# Shaping a nanobody against a branched-chain amino acid aminotransferase

A surface that mixes hydrophobic side chains with carboxylates poses a chemical problem: a binder must cover the nonpolar groups without leaving the charges short of water or hydrogen-bond partners. This site on the branched-chain amino acid aminotransferase from Bacillales was such a surface. Its strands and loops presented phenylalanine, tyrosine, valine and methionine among aspartates, glutamates and a few lysines.

Target sequence: MLKEKITHLIDTNEPLFSIEKAYAVNQGLMNENNEVGNKEWEFPVIERCLKETEEVIIEEQDSFMNQPISYFAKNADEFLYIESNAFETIGVDGIAFETDDVFQTSTVLFGLKVQKKWGPFLKGYFEENVGAKTFSAMFSDKDGLWDVNIPLDHLDGFQSEMPIKDAMDLAYQFIFKLLEAIEAAN

Starting nanobody (VHH) sequence: EVQLVESGGGLVQAGGSLRLFCAASGFTFTSSSIAWLRQAPGKRREWVALINEDDDLAYAKSVKDRFTISRDNAKNTVSLQMNSLKPEDTAIYFCAKKQFRKFSNTWSWGQGTQVTVSS

This is the structural model for those sequences.
């Protein structure tokens, strides 16, 4: 659960993202006098891959995250695969970005560690917050997680020229809010 | 292996009608997202019509109300009925299937069928 993960980060004196601090204060896990540090992104894995083969073209440096997300509109035969230590908090194995070859929409893809029984809730949440018939969420029995596909173009605050890092922030915040909603409905 | 074979193309006069067919194999047809695309000489390939995995339909503005996509799950075919054809509809028409994967999606498509609309 999200509460347990955030509590652990506080107890180990780890820095938090702004959305995590707001959650912690709202849940009574932290007070306004607590000077928890500001978390910054760390990306131990940034891989540009070919869509056709899924083979890694190159492992990029952190500076690639400053490229506009529209890079993939001009390079639609590629996708970007990312791992971060922050993904443990939101129960995500990895996050990928691409542009759909046909519709030219910016898309985020991730594996979400949420029990299969939450399927109707997930789909209802995505319909309300992203748009009916614009997303995909399919449970993988093999991996025990949801393969989720969200059009970034439909998220509030998305801009096609924004840095990839900002698109990552947007995706992280979206998933965090989803997990908050799941926790509240439990 | 995914296979998509288009047919039904040909020469037709402006204002006429034509029906294209896409024979599909090598995947679960009833739960698939299938699109028609076209490519005119010297232009990028553009989508024309979509029937998604929930059987919802979408059309490009340029063909809306003139083209109709439909699916026959018993025959594993998707068709595109094209009415009120215009010379600017001249193109190679492709049938494509969206392939969902964990960290990337791709489209598989056939070799296309030529549609030529004469004035």
């Amino acid at each position: 659960m999200l509460k347990e993960k955030i509590t652990h980060l506080i107890d180990t004196n780890e820095p938090l993202f702004s959305i995590e601090k707001a959650y912690a204060v709202n849940q009574g896990l932290m007070n306004e006098n607590n000077e928890v540090g500001n978390k910054e992104w760390e990306f131990p894995v940034i891989e540009r891959c070919l869509k056709e083969t899924e083979e890694v073209i190159i492992e990029e440096q952190d500076s690639f995250m400053n490229q506009p997300i529209s890079y993939f509109a001009k390079n639609a035969d590629e996708f970007l695969y990312i791992e971060s230590n922050a993904f443990e908090t939101i129960g995500v194995d990895g996050i990928a970005f691409e542009t759909d070859d046909v519709f030219q929409t910016s898309t985020v893809l991730f594996g979400l560690k949420v029990q299969k029984k939450w399927g109707p809730f997930l789909k209802g949440y995505f319909e309300e917050n992203v748009g009916a018939k614009t997303f995909s969420a399919m449970f993988s029995d093999k991996d025990g997680l949801w393969d989720v596909n969200i059009p970034l173009d439909h998220l509030d605050g998305f801009q096609s020229e924004m840095p990839i890092k900002d698109a990552m922030d947007l995706a992280y915040q979206f998933i965090f809010k989803l997990l908050e909603a799941i926790e509240a409905a439990n | 292996e995914v296979q998509l074979v288009e047919s039904g193309g040909g020469l037709v006069q402006a204002g006429g009608s034509l029906r294209l067919f896409c024979a599909a194999s090598g995947f679960t047809f009833t739960s698939s997202s299938i699109a028609w695309l076209r490519q005119a000489p010297g232009k990028r390939r553009e989508w024309v019509a979509l029937i998604n995995e929930d059987d919802d339909l979408a059309y490009a503005k340029s063909v809306k109300d003139r083209f109709t996509i439909s699916r026959d799950n018993a025959k594993n075919t998707v068709s595109l009925q094209m009415n009120s054809l215009k010379p600017e509809d001249t193109a190679i028409y492709f049938c494509a299937k969206k392939q969902f994967r964990k960290f990337s999606n791709t489209w598989s498509w056939g070799q296309g069928t030529q549609v030529t609309v004469s004035s």

All structures and binding effects described here were computational predictions, not experimental measurements. Residues are numbered sequentially along each chain rather than by an antibody scheme. Every substitution was made in the binder, and each variant was compared with the parent sequence, meaning the best design up to that point.

## 1. R101G+S104G

In the binder's CDR3, R101 formed a salt bridge with target E54 and a hydrogen bond to the backbone of target K51, while S104 rested against target F79. Replacing both with glycine gave a far poorer predicted binder.

The variant could not be placed reliably on the target. Lost side-chain contacts and a more flexible loop were both plausible causes, and the two substitutions could not be judged separately.

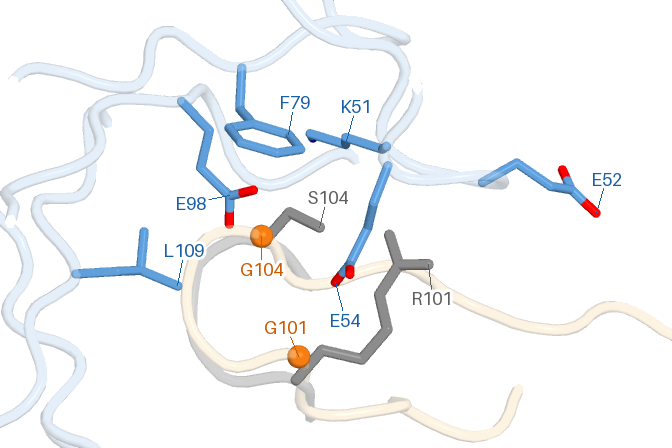
R101G+S104G near target K51, E54 and F79, with old side chains in gray, new ones in orange and target residues in blue. Throughout, dashed lines are the polar contacts of just the one model drawn; the description keeps to bonds found in a majority of the models.

## 2. D56E

Binder D56, in CDR2, lay against target K133 and formed a salt bridge with it. Lengthening it to glutamate was predicted to be harmless but brought no gain, so the parent sequence stood.

E56 still touched the lysine, but it lost the salt bridge and approached the like charge of target E127. That salt bridge apparently contributed little.

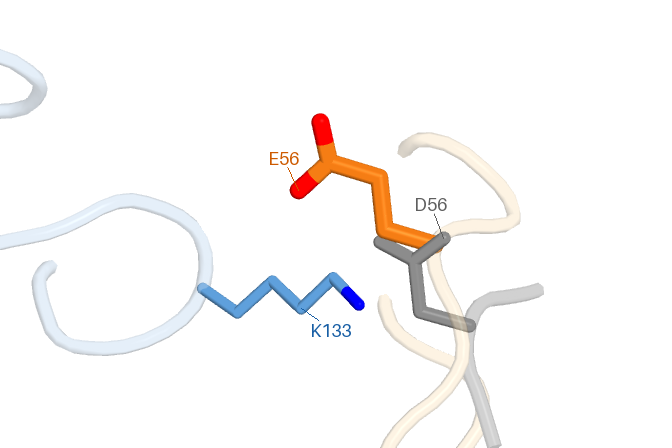
D56E beside target K133.

## 3. F103Y+S104F

In CDR3, binder F103 covered target Y81, G94 and A96, and S104 touched target F79. With tyrosine and phenylalanine in their places, the variant performed about as well as the parent sequence in silico and was not kept.

Y103 contacted target F79, Y81 and A96 and hydrogen-bonded to target D93. F104 spread across target K51, E54, F79 and E98. Binder R101 and N105 lost their original hydrogen bonds, although N105 found another, so the larger side chains may simply have traded one set of contacts for a comparable set.

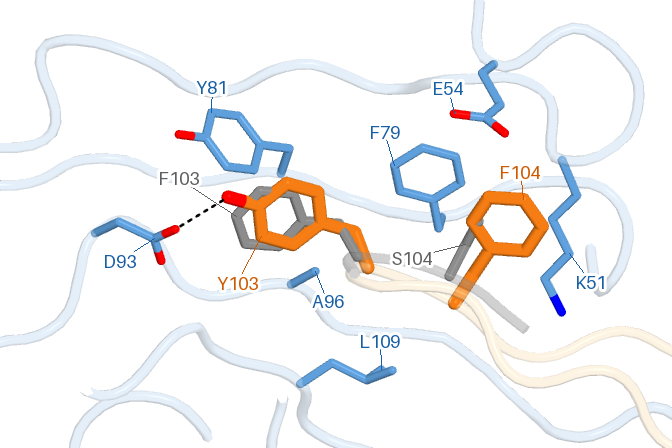
F103Y+S104F among target K51, E54, F79, Y81, D93 and A96.

## 4. F100Q+N105S

Binder F100 lay on target S136 and M138, and N105, also in CDR3, hydrogen-bonded through its backbone to target E98. The variant with glutamine and serine at these positions outperformed the parent sequence in silico and replaced it.

Q100 hydrogen-bonded to target N149, while S105 kept the backbone bond to target E98 and added a side-chain bond. Well-placed polar groups probably suited these polar strand residues, though neither substitution could claim the gain alone.

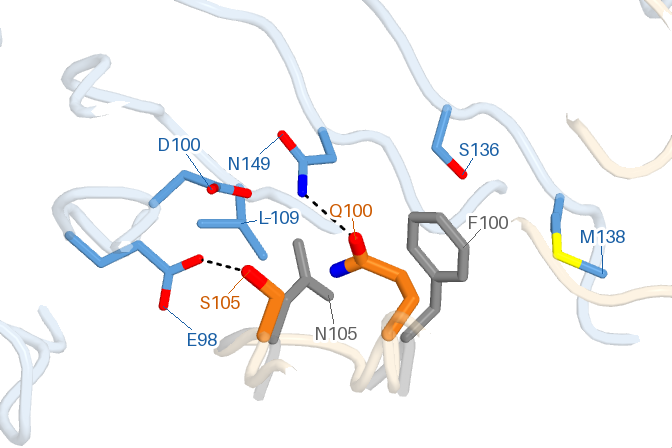
F100Q+N105S with target E98, S136, M138 and N149.

## 5. F29L

Binder F29, in CDR1, had no consistent contact with the target. Its substitution by leucine was predicted to be helpful and was carried forward.

L29 also stayed off the interface, but contacts shifted elsewhere. Binder E53 gained a hydrogen bond to target S136 and packing against target M138, and binder L50 met target F103. Binder D56 and L57 lost contacts with target K133, and binder K98 lost its salt bridge to target D100. The smaller side chain may have acted indirectly, letting neighboring loops settle differently.

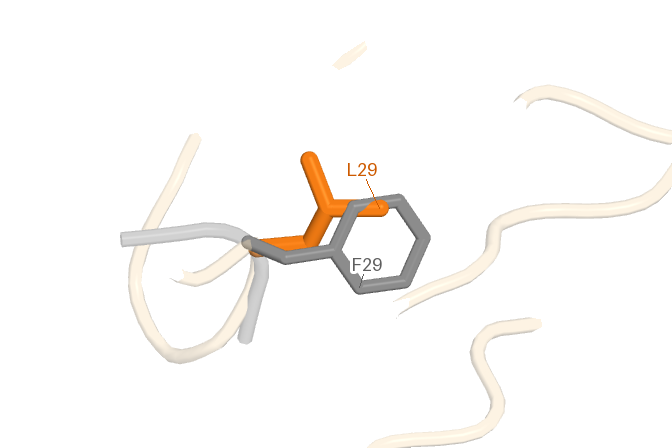
F29L, with no target residue near enough to be drawn.

## 6. Q100F+S105N

Binder Q100 and S105 hydrogen-bonded to target N149 and E98, respectively. Restoring the original residues while retaining L29 produced a poorer predicted binder, which was discarded.

F100 returned to target S136 and M138. N105 reached target N149 but held target E98 only through the backbone bond, and binder K102, F103 and W107 each lost some packing. As in variant 4, the glutamine and serine pair seemed to seat CDR3 better.

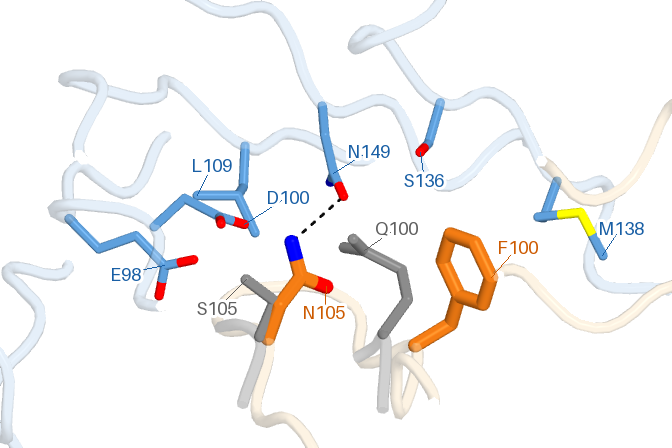
Q100F+S105N with target E98, S136, M138 and N149.

## 7. L57W+K102H

Binder L57, in CDR2, only grazed target K133. K102, in CDR3, formed a salt bridge with target D93 and lay along target G111, L145 and D147. Introducing tryptophan and histidine left predicted binding essentially unchanged, and the parent sequence was retained.

W57 remained at the fringe despite its size. H102 hydrogen-bonded to target D93 and D147, suggesting that hydrogen bonds could stand in for a salt bridge at this acidic patch.

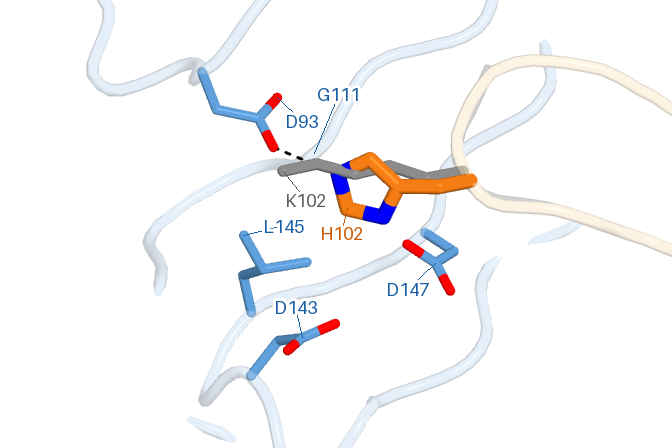
K102H among target D93, G111, L145 and D147.

## 8. W107M

Binder W107, in CDR3, hydrogen-bonded to target D100 and packed against target D100, V102 and F103. With methionine here, the variant underperformed in silico and was set aside.

M107 touched target D101 and V102 but lost the hydrogen bond and the contact with target F103. Binder framework residue L37 also left target V102. A flexible thioether probably could not replace the broad face and NH donor of an indole.

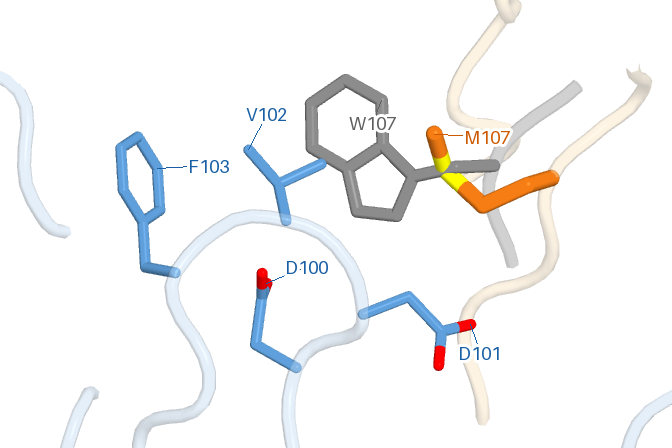
W107M beside target D100, D101, V102 and F103.

## 9. W107F

The same tryptophan, spanning target D100, V102 and F103, was next changed to phenylalanine. This substitution was predicted to be very harmful, and W107 stayed.

F107 contacted only target V102, so an aromatic ring alone appeared insufficient. Both replacements lacked the indole NH and missed target F103, although the contacts did not clearly explain why phenylalanine cost more.

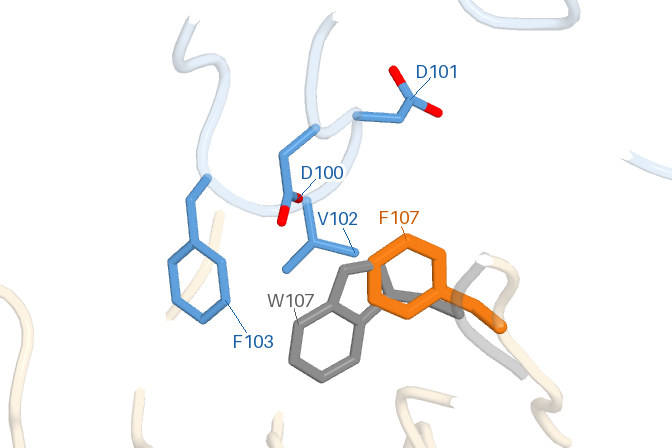
W107F beside target D100, D101, V102 and F103.

## 10. K102R+S104R

Binder K102 paired with target D93, and S104 touched target F79. Arginine at both positions made neither a better nor a poorer predicted binder, and the variant was not adopted.

R102 formed salt bridges with target D143 and D147 instead of D93. R104 paired with target E54 and hydrogen-bonded to the backbone of target K51, while binder R101 lost contacts with those same residues. One arginine seemed largely to have taken over the role of another.

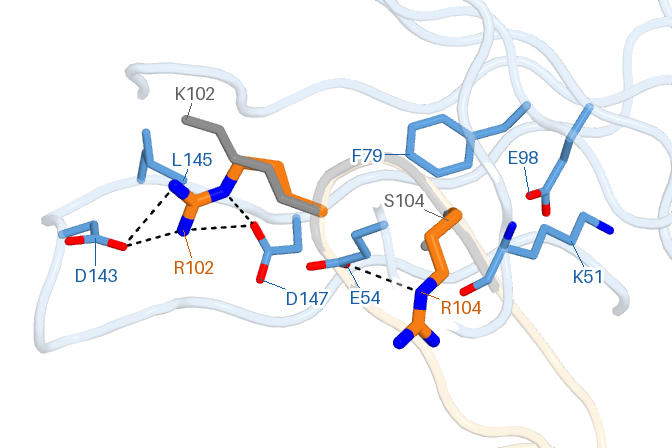
K102R+S104R with target K51, E54, F79, D143 and D147.

## 11. F103I+S105K

Binder F103 sat on target F79, Y81, G94 and A96, and S105 hydrogen-bonded to target E98. The variant carrying isoleucine and lysine underperformed severely in silico and was dropped.

No dependable binding geometry emerged. Branched isoleucine may have fitted the aromatic patch badly, or lysine may have been too long for the serine's place despite the nearby negative charge.

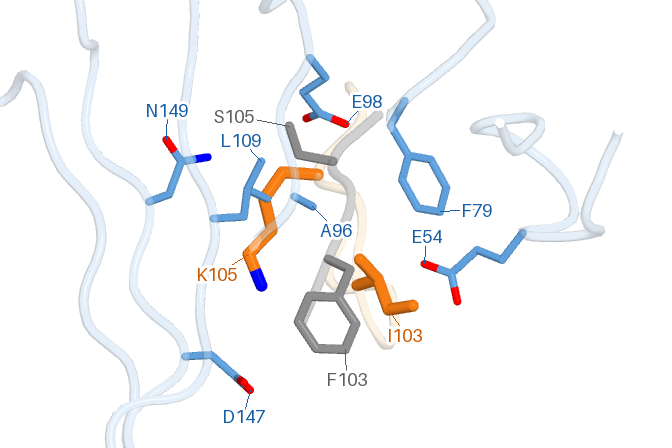
F103I+S105K near target F79, A96, E98 and N149.

## 12. T30E+Q99N

Neither binder T30, in CDR1, nor Q99, in CDR3, touched the target persistently. Changing them to glutamate and asparagine yielded a better predicted binder, which became the parent sequence.

The new residues made no lasting target contact either, but binder Q100 gained packing against target M138. A small loop adjustment was possible, though the contacts offered little explanation and did not single out either substitution.

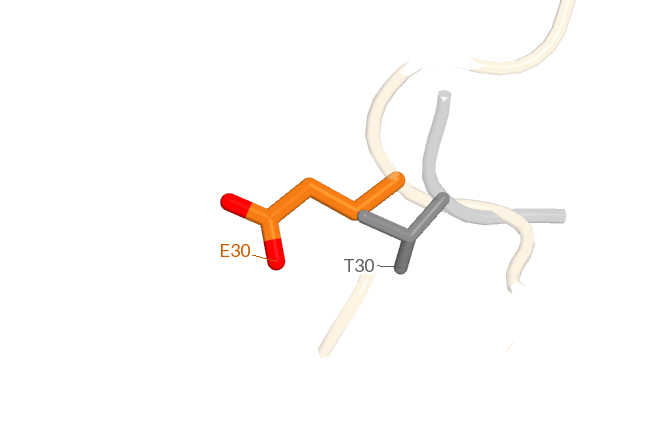
T30E, with no target residue close enough to appear.

## 13. F103Q+S104D

Binder F103 occupied the patch formed by target F79, Y81, G94 and A96, with S104 also against target F79. Substituting glutamine and aspartate was predicted to be harmful, so the parent sequence remained.

Q103 kept contact with the two aromatic residues but not with target G94 or A96. D104 placed a negative charge near target E54. Reduced nonpolar coverage, charge repulsion or both could have accounted for the decline.

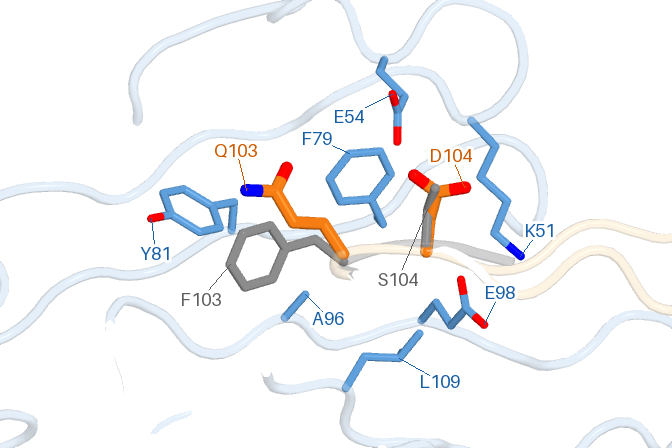
F103Q+S104D with target E54, F79, Y81 and A96.

## 14. L50M+E53H

In CDR2, binder L50 contacted target F103 and T134, while E53 hydrogen-bonded to target S136 and leaned on target M138. With methionine and histidine, the design underperformed in silico and was not carried forward.

M50 retained only target F103, and H53 merely brushed target S136, A137 and M138. Binder Q100 also lost its packing against M138. Looser contact along this stretch of the target was a likely cause.

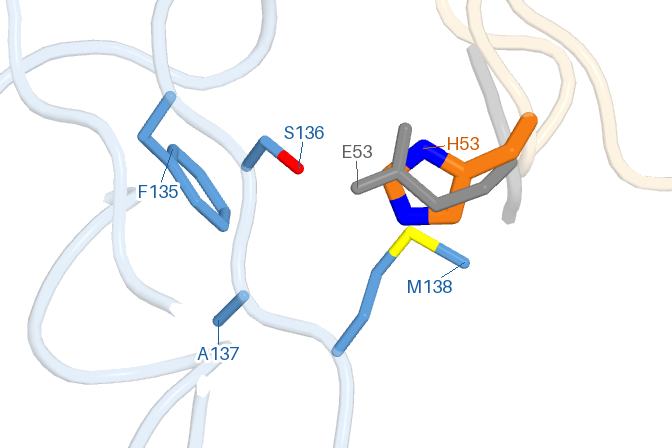
E53H beside target F135, S136, A137 and M138.

## 15. S31G+E53L

Binder S31, in CDR1, lightly touched target M138, and E53 engaged target S136 and M138. Glycine and leucine at these positions were together predicted to be harmless, though no improvement, and the parent sequence was kept.

G31 had no stable target contact. L53 preserved packing against M138 without the bond to S136, which suggested that this hydrogen bond was dispensable.

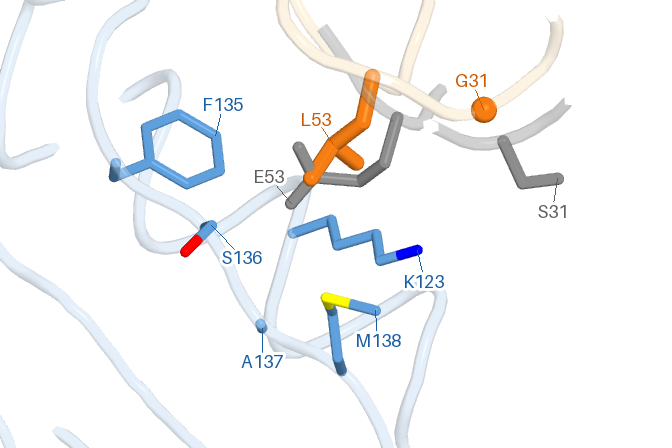
S31G+E53L near target K123, S136 and M138.

## The final design and what the predictions favored

The best design was variant 12, which carried F29L+T30E+Q99N+F100Q+N105S. It was a far better predicted binder than the starting nanobody, and its interface was modelled with confidence.

Final sequence: EVQLVESGGGLVQAGGSLRLFCAASGFTLESSSIAWLRQAPGKRREWVALINEDDDLAYAKSVKDRFTISRDNAKNTVSLQMNSLKPEDTAIYFCAKKNQRKFSSTWSWGQGTQVTVSS

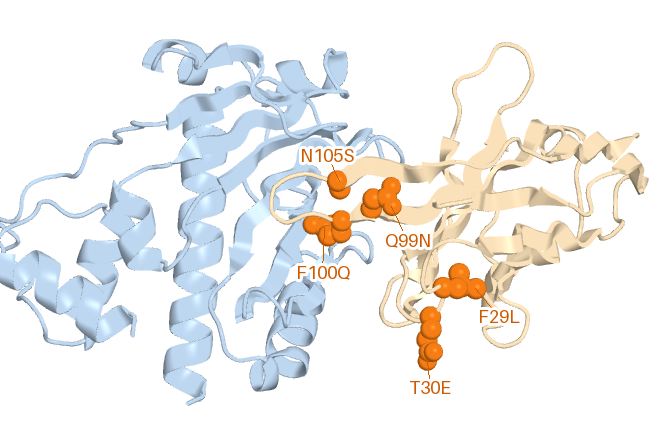
The final complex, with the target in pale blue, the binder in pale orange and side chains that differ from the start as orange spheres.

The predictions favored an interface carried mainly by CDR3. The clearest preference was for tryptophan at binder position 107, where it donated a hydrogen bond to target D100 and covered target V102 and F103, supported by binder framework residues L37, W47 and W109. An aromatic ring at binder position 103 appeared to suit the patch around target F79, Y81 and A96, although this position was only changed alongside others. Glutamine at binder position 100 and serine at 105 were favored as a pair, bonding to target N149 and E98.

Other positions looked more permissive. Lysine, arginine or histidine at binder position 102 could each engage the aspartates around target D93 and D147. An arginine at binder position 101 or 104 could serve target E54 and the backbone of target K51. In CDR2, binder L50 packed against target F103 and T134, binder D54 paired with target K123, and either glutamate or leucine at binder position 53 could cover target M138.

The predictions argued against replacing W107 with methionine or phenylalanine. On the evidence of paired substitutions, they also disfavored glycines at binder positions 101 and 104, L50M with E53H, and a nonaromatic residue at 103 combined with aspartate at 104 or lysine at 105. Extra contacts that displaced existing ones brought no computed gain. What the predictions favored was keeping the aromatic anchors, matching the polar strand residues with hydrogen-bond partners, and adjusting loop residues that lay outside the interface.